# Fitting a minibinder to a DUF1289 surface

A surface that mixes nonpolar side chains with charged ones poses a chemical problem: a binder must cover the former while leaving the latter either water or a suitable partner. The DUF1289 domain-containing protein from Roseateles presented such a site, spread over helices and loops, to an 88-residue minibinder. All structures and binding changes described here were computed, and none was measured.

Target sequence: MTSPLASAATSTAPPPVAGDVRRTPEGRVASPCINICKMHEPTALCRGCARTIPEIASWSKADDAERIRILALLPERRALLRAHGALETEPRP

Starting binder: SPPFMQSSPEMRRIHRILMAKAKKFGLPELVEALEIFKKNPWEDPADKRAFFTILFEMLLKRMRRSGKASEKEIELIKEAERKVMARL

In silico complex, binder last:
Amino acid sequence: MTSPLASAATSTAPPPVAGDVRRTPEGRVASPCINICKMHEPTALCRGCARTIPEIASWSKADDAERIRILALLPERRALLRAHGALETEPRP
Amino acid sequence: SPPFMQSSPEMRRIHRILMAKAKKFGLPELVEALEIFKKNPWEDPADKRAFFTILFEMLLKRMRRSGKASEKEIELIKEAERKVMARL
């Protein structure tokens, strides 16, 4: 279950499980985007945030439950990207 | 407010162009994403910039690799990119 409570500004820490997610000032579950805008073709995952393209495109219309469901997938996906040498953790200049 | 890709006649035309090329060059994930953007207001500016950066990189790369895209088609997509990025 996702709390609607507003939270402080975003951080670079890994996304938590439900209940400890980062939130925008408006109280919505925050996007995990870190401004690394490049896909890893073999896995179809973003090298920065580990979402798929449809997940990125749908983030604005997704409710908080769906956003949290996506965030819960990211740790395993980051491990997969890391195994491919494809995980990026800092924005490119 | 209207969805970004429906916000002007120019953006609607660009959406149609991008949809047609994503289909022609076999990028179904972009087709799906472009349908989502057609219908939805944008709430997260970082995700909007990220999506279009990814879209244009993937589309141009696929077009160039295909051997089937003319210089005119490539320039059409590059012009669309300039117009979209100017409105972000």

The binder's second and third helices lay against target Ile53, Pro54 and Ala57, with the third also covering target Cys37 and Met39. Each candidate was made from the best design so far, the incumbent, and compared with it. Edits were carried forward only when a candidate replaced the incumbent.

## Candidate 1

With E32K+F51S, predicted binding was far weaker. Binder Glu32, in helix 2, had rested on target Pro54, and binder Phe51, in helix 3, on target Ile53 and Ala57. The new complex could not be modelled reliably. Losing the aromatic ring plausibly removed nonpolar packing, but the charge reversal may also have mattered.

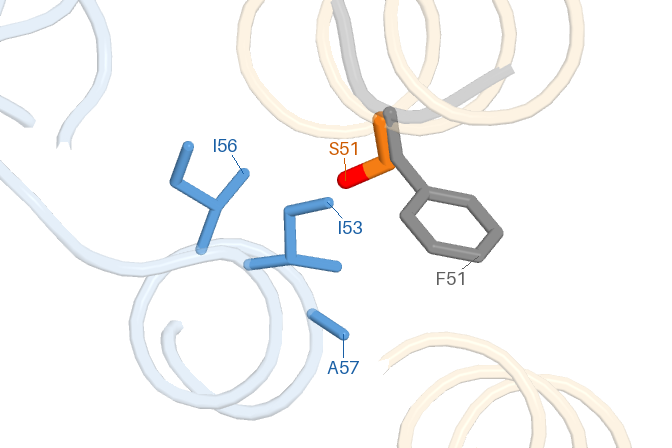
F51S is shown near target Ile53, Ile56 and Ala57, with the old side chain gray, the new one orange and target residues blue. Only one of the repeated predictions is pictured each time, with dashes for its possible hydrogen bonds; the text follows the consensus of the predictions, so the two can differ.

## Candidate 2

I36L+D44S was predicted to be harmless. In binder helix 2, Leu36 only grazed target Ala57, Ser58 and Lys61, against which isoleucine had packed. Binder loop residue 44 remained at the fringe of target Ser31. The looser fit was apparently tolerated.

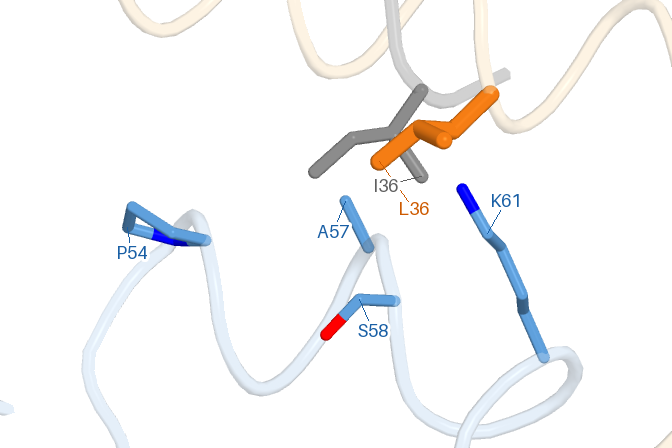
I36L is shown with target Pro54, Ala57, Ser58 and Lys61.

## Candidate 3

E32L left predicted affinity about the same. Leucine lay against target Pro54 as glutamate had, suggesting that this contact needed no negative charge. Elsewhere, binder Ala46 lost its packing against target Cys33.

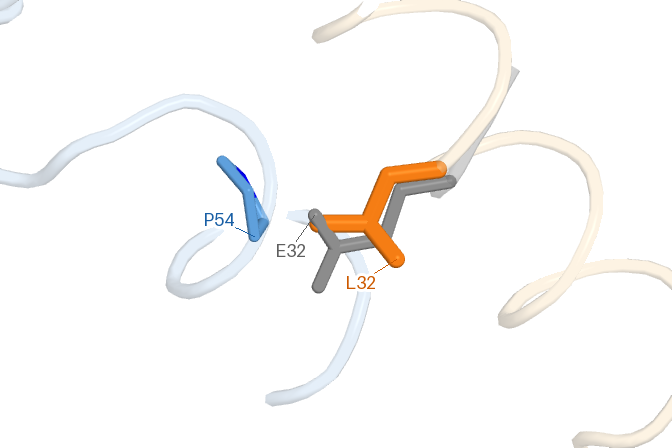
E32L is shown beside target Pro54.

## Candidate 4

Computed binding held steady with M58I. The branched side chain in binder helix 3 met target Met39 in place of Ile53, trading one nonpolar partner for another. Binder Ala46 again eased away from target Cys33.

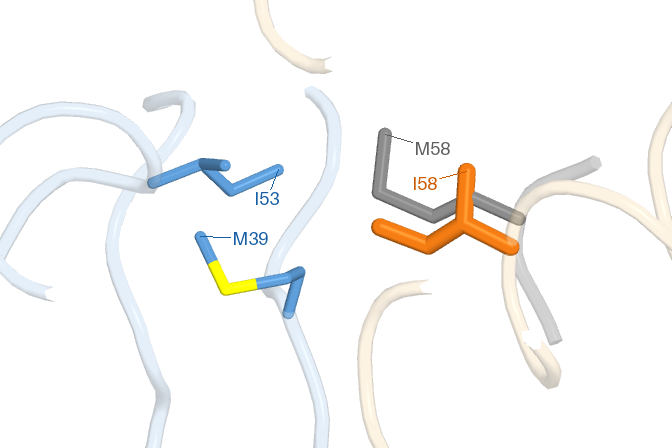
M58I appears with target Met39 and Ile53.

## Candidate 5

D47H+F51V was predicted to be harmful. Binder Asp47, in helix 3, had formed a hydrogen bond to target Ser31 and a salt bridge to target Arg51. The edits removed that negative charge and shrank the side chain covering target Ile53 and Ala57. Either could have been responsible, and no dependable structure emerged.

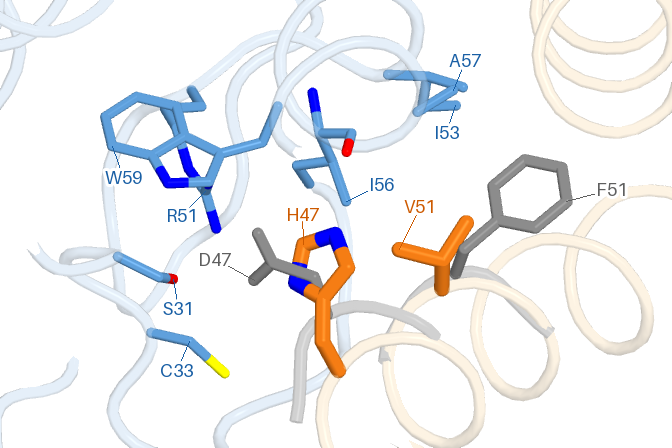
D47H+F51V is laid onto the earlier design's pose, with target Ser31, Cys33, Arg51, Ile53, Ile56, Ala57 and Trp59.

## Candidate 6

F37A+D47T made little difference to predicted binding. In helix 2, binder residue 37 lost contact with target Ala57. Binder Thr47 gave up the salt bridge to target Arg51, but still hydrogen-bonded to Ser31 and now packed against Ile56 and Trp59. Binder Phe51 also reached target Ile56, so new packing may have offset the losses.

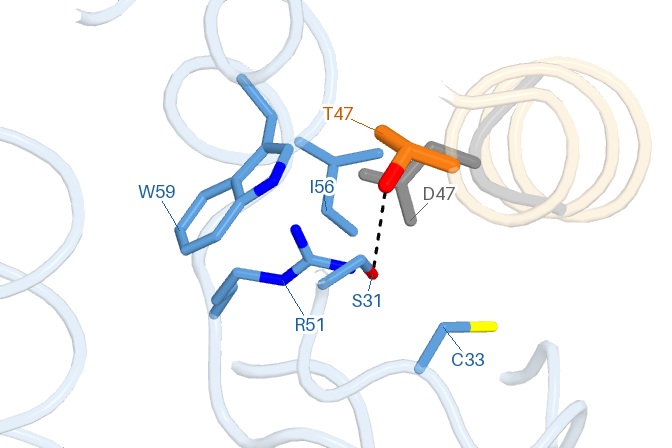
D47T is shown among target Ser31, Cys33, Arg51, Ile56 and Trp59.

## Candidate 7

Predicted affinity was lower with E32D+A33V. In helix 2, binder Glu32 had leaned on target Pro54, while binder Ala33 lightly touched target Ile53 and Ala57. Aspartate may have been too short or valine too bulky, but without a reliable model of the complex both ideas remained conjecture.

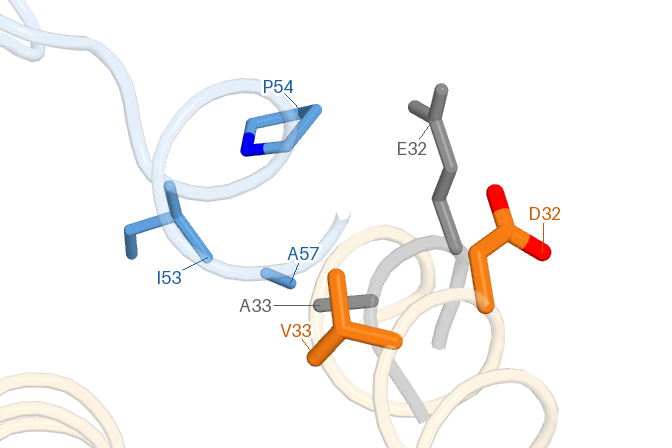
E32D+A33V appears with target Ile53, Pro54 and Ala57.

## Candidate 8

R65N was predicted to be harmless. Binder Arg65, in helix 3, had only brushed target Glu41, and asparagine made no lasting contact. So marginal an interaction probably contributed little.

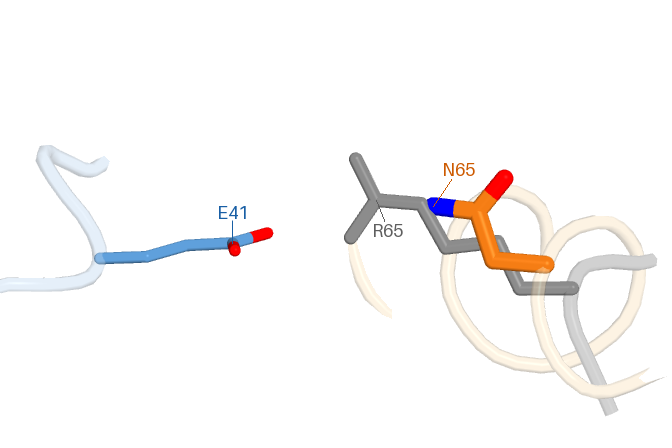
R65N is shown with target Glu41.

## Candidate 9

Computed binding went up with K39D. Binder Lys39, in helix 2, had lacked a steady partner, whereas aspartate came just within reach of target Lys61. Replacing a like charge with an opposite one probably eased the approach. Binder Asn40 also gained hydrogen bonds to the backbone of target Ala57 and Lys61, and binder Ala33 settled against target Ile53. This candidate became the incumbent.

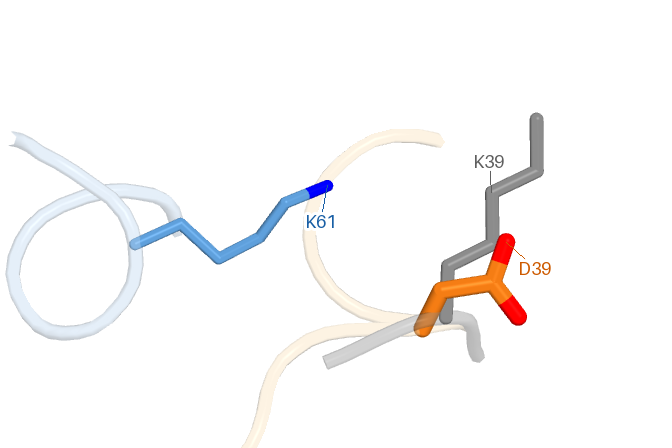
K39D is shown with target Lys61.

## Candidate 10

W42Q+A46Y left computed binding essentially unchanged. Binder loop residue Trp42 had skimmed target Ile56, Ala57 and Ser60, and glutamine skimmed only Ser60. In helix 3, binder Tyr46 met target Cys33 more fully than alanine had, but binder Asn40 lost its hydrogen bonds to the target backbone, perhaps cancelling any gain.

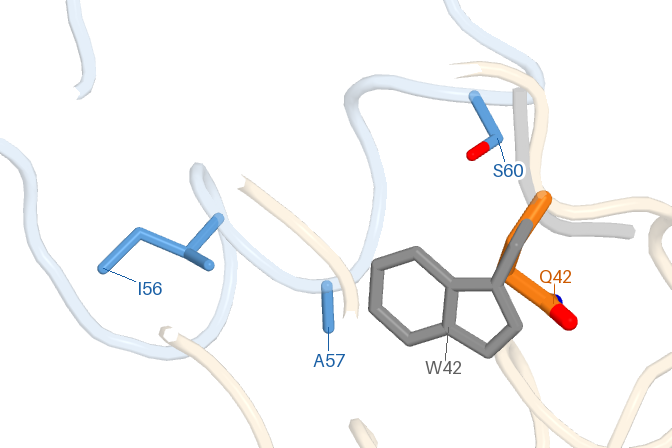
W42Q appears with target Ile56, Ala57 and Ser60.

## Candidate 11

With A46M, predicted affinity stayed level. Methionine, like tyrosine, packed against target Cys33, while binder Asn40 lost its hydrogen bond to the backbone of target Lys61. Added bulk here again brought no evident net benefit.

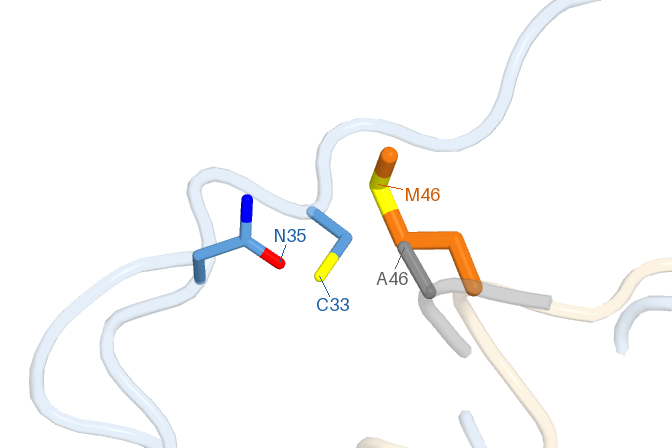
A46M is shown beside target Cys33 and Asn35.

## Candidate 12

The F37V+N40A candidate was expected to be a far stronger binder. Binder Val37 sat against target Ala57, which phenylalanine had only grazed in the incumbent. In the binder loop, Ala40 gave up asparagine's hydrogen bonds, while neighboring Pro41 came to rest on target Ser60. Smaller side chains may have let this region seat better, although neither edit could be credited alone. Both were carried forward.

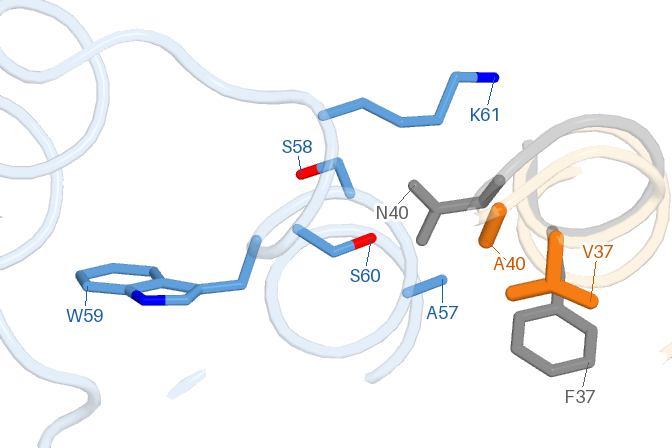
F37V+N40A is shown with target Ala57, Ser58, Trp59, Ser60 and Lys61.

## Candidate 13

Computed binding went down with D39Q+W42H. Binder Asp39 had by now formed a salt bridge with target Lys61, which neutral glutamine scarcely touched. Binder residue 42 also lost its backbone hydrogen bond to target Ser60, and nearby loop contacts rearranged. Weaker polar anchoring was a plausible cause, to which either edit could have contributed.

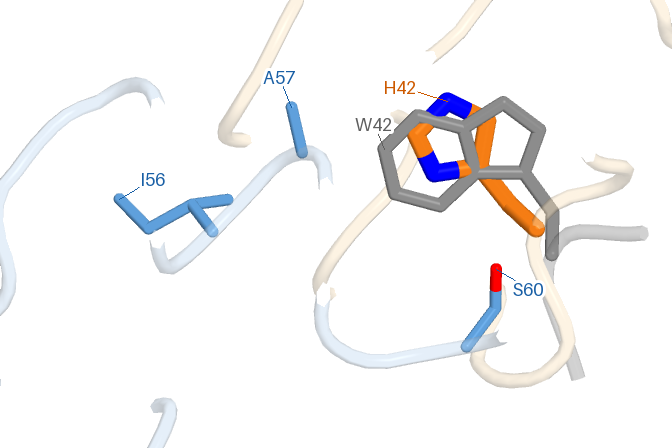
W42H appears with target Ile56, Ala57 and Ser60.

## Candidate 14

E29D+D39T was predicted to be harmless. In helix 2, binder Asp29 lay more closely against target Pro54 than glutamate had. Binder Thr39 replaced the salt bridge to target Lys61 with a hydrogen bond, suggesting that a neutral partner could serve, at least alongside the added packing.

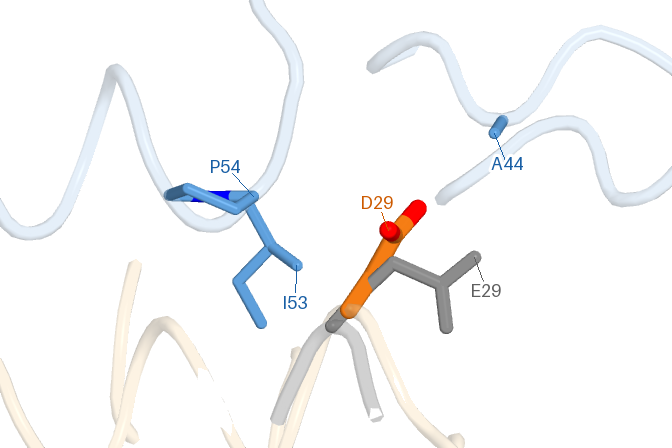
E29D is shown with target Ala44, Ile53 and Pro54.

## Candidate 15

Predicted affinity was much lower with F51V+I54V. In helix 3, binder Val51 still reached target Ala57 but lost Ile53, while binder Val54 kept isoleucine's partners, target Cys37, Met39 and Ile53. The salt bridge to target Lys61 and loop contacts with target Ser60 also disappeared. Shrinking both nonpolar side chains may have unsettled the wider interface.

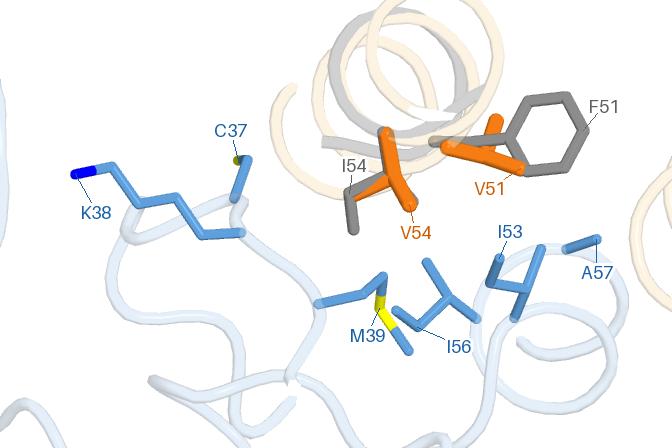
F51V+I54V is shown among target Cys37, Lys38, Met39, Ile53, Ile56 and Ala57.

## Candidate 16

Predicted binding was about the same with D44S+M58W. Binder residue 44 again only brushed target Ser31. Binder Trp58 kept methionine's contact with target Met39 and spread onto Glu41 and Ala44, but binder Lys61 lost its salt bridge to target Glu41. The gain and loss may have balanced.

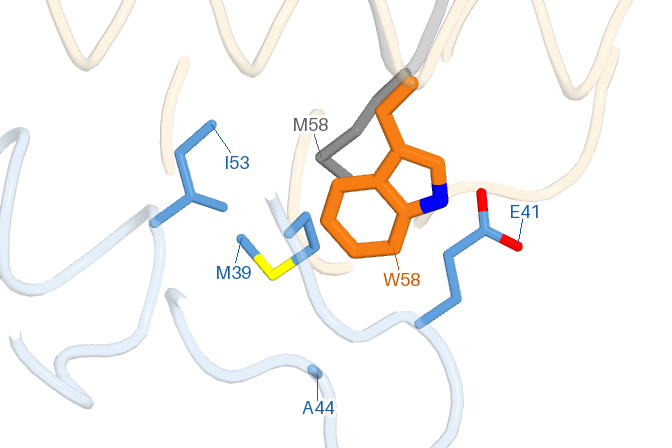
M58W appears with target Met39, Glu41, Ala44 and Ile53.

## Candidate 17

A40T+L55A was predicted to be helpful, and both edits were kept. Binder Thr40 added a glancing contact with target Ala57 to those with Ser60 and Lys61. In helix 3, binder Ala55 hardly touched target Ile53, like leucine before it. Contact with target Ser60 shifted from binder Pro41 and Trp42 toward a backbone hydrogen bond from Glu43. These changes did not clearly explain the gain.

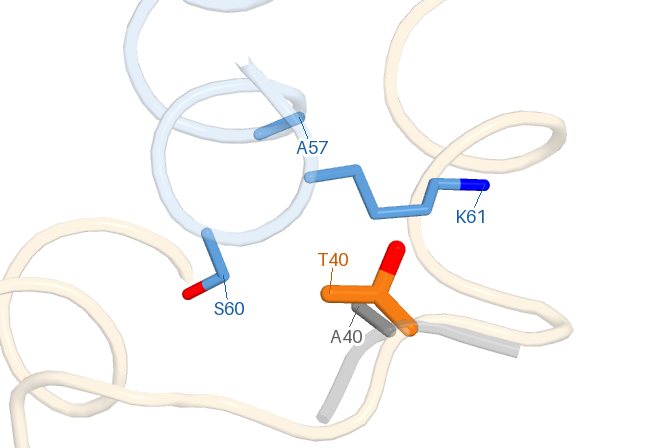
A40T is shown with target Ala57, Ser60 and Lys61.

## What the target asked of a binder

Candidate 17 was the best design overall, differing from the start by F37V+K39D+N40T+L55A. Its predicted binding was far stronger than the starting binder's, and its interface was modelled with confidence.

Final binder: SPPFMQSSPEMRRIHRILMAKAKKFGLPELVEALEIVKDTPWEDPADKRAFFTIAFEMLLKRMRRSGKASEKEIELIKEAERKVMARL

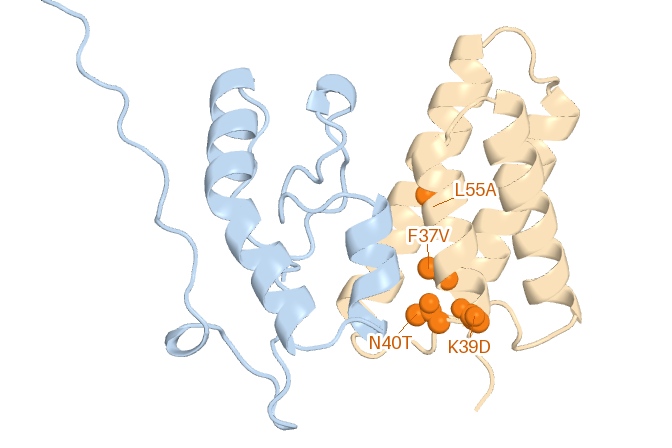
The final complex is shown with the target pale blue, the binder pale orange and side chains that differ from the start as orange spheres.

The predictions favored large nonpolar side chains at the center: binder Phe51 over target Ile53 and Ala57, and binder Ile54 over target Cys37, Met39 and Ile53, flanked by binder Ile36 and Met58. Near target Lys61, they favored aspartate over lysine at binder position 39, with hydrogen-bonding threonine tolerated in one pairing. They also favored compact binder residues, tested in pairs: Val37 with Ala40, then Thr40 with Ala55.

Around this center, binder Glu43 and Asp47 paired with target Arg67 and Arg51, and binder Lys61 and Arg65 with target Glu41, although some salt bridges could be traded for packing. Extra bulk at binder positions 46 and 58 offered no predicted advantage. The predictions argued against E32D+A33V, D39Q+W42H and, most consistently, shrinking binder Phe51: every candidate that did so fared worse, though each also carried a second edit.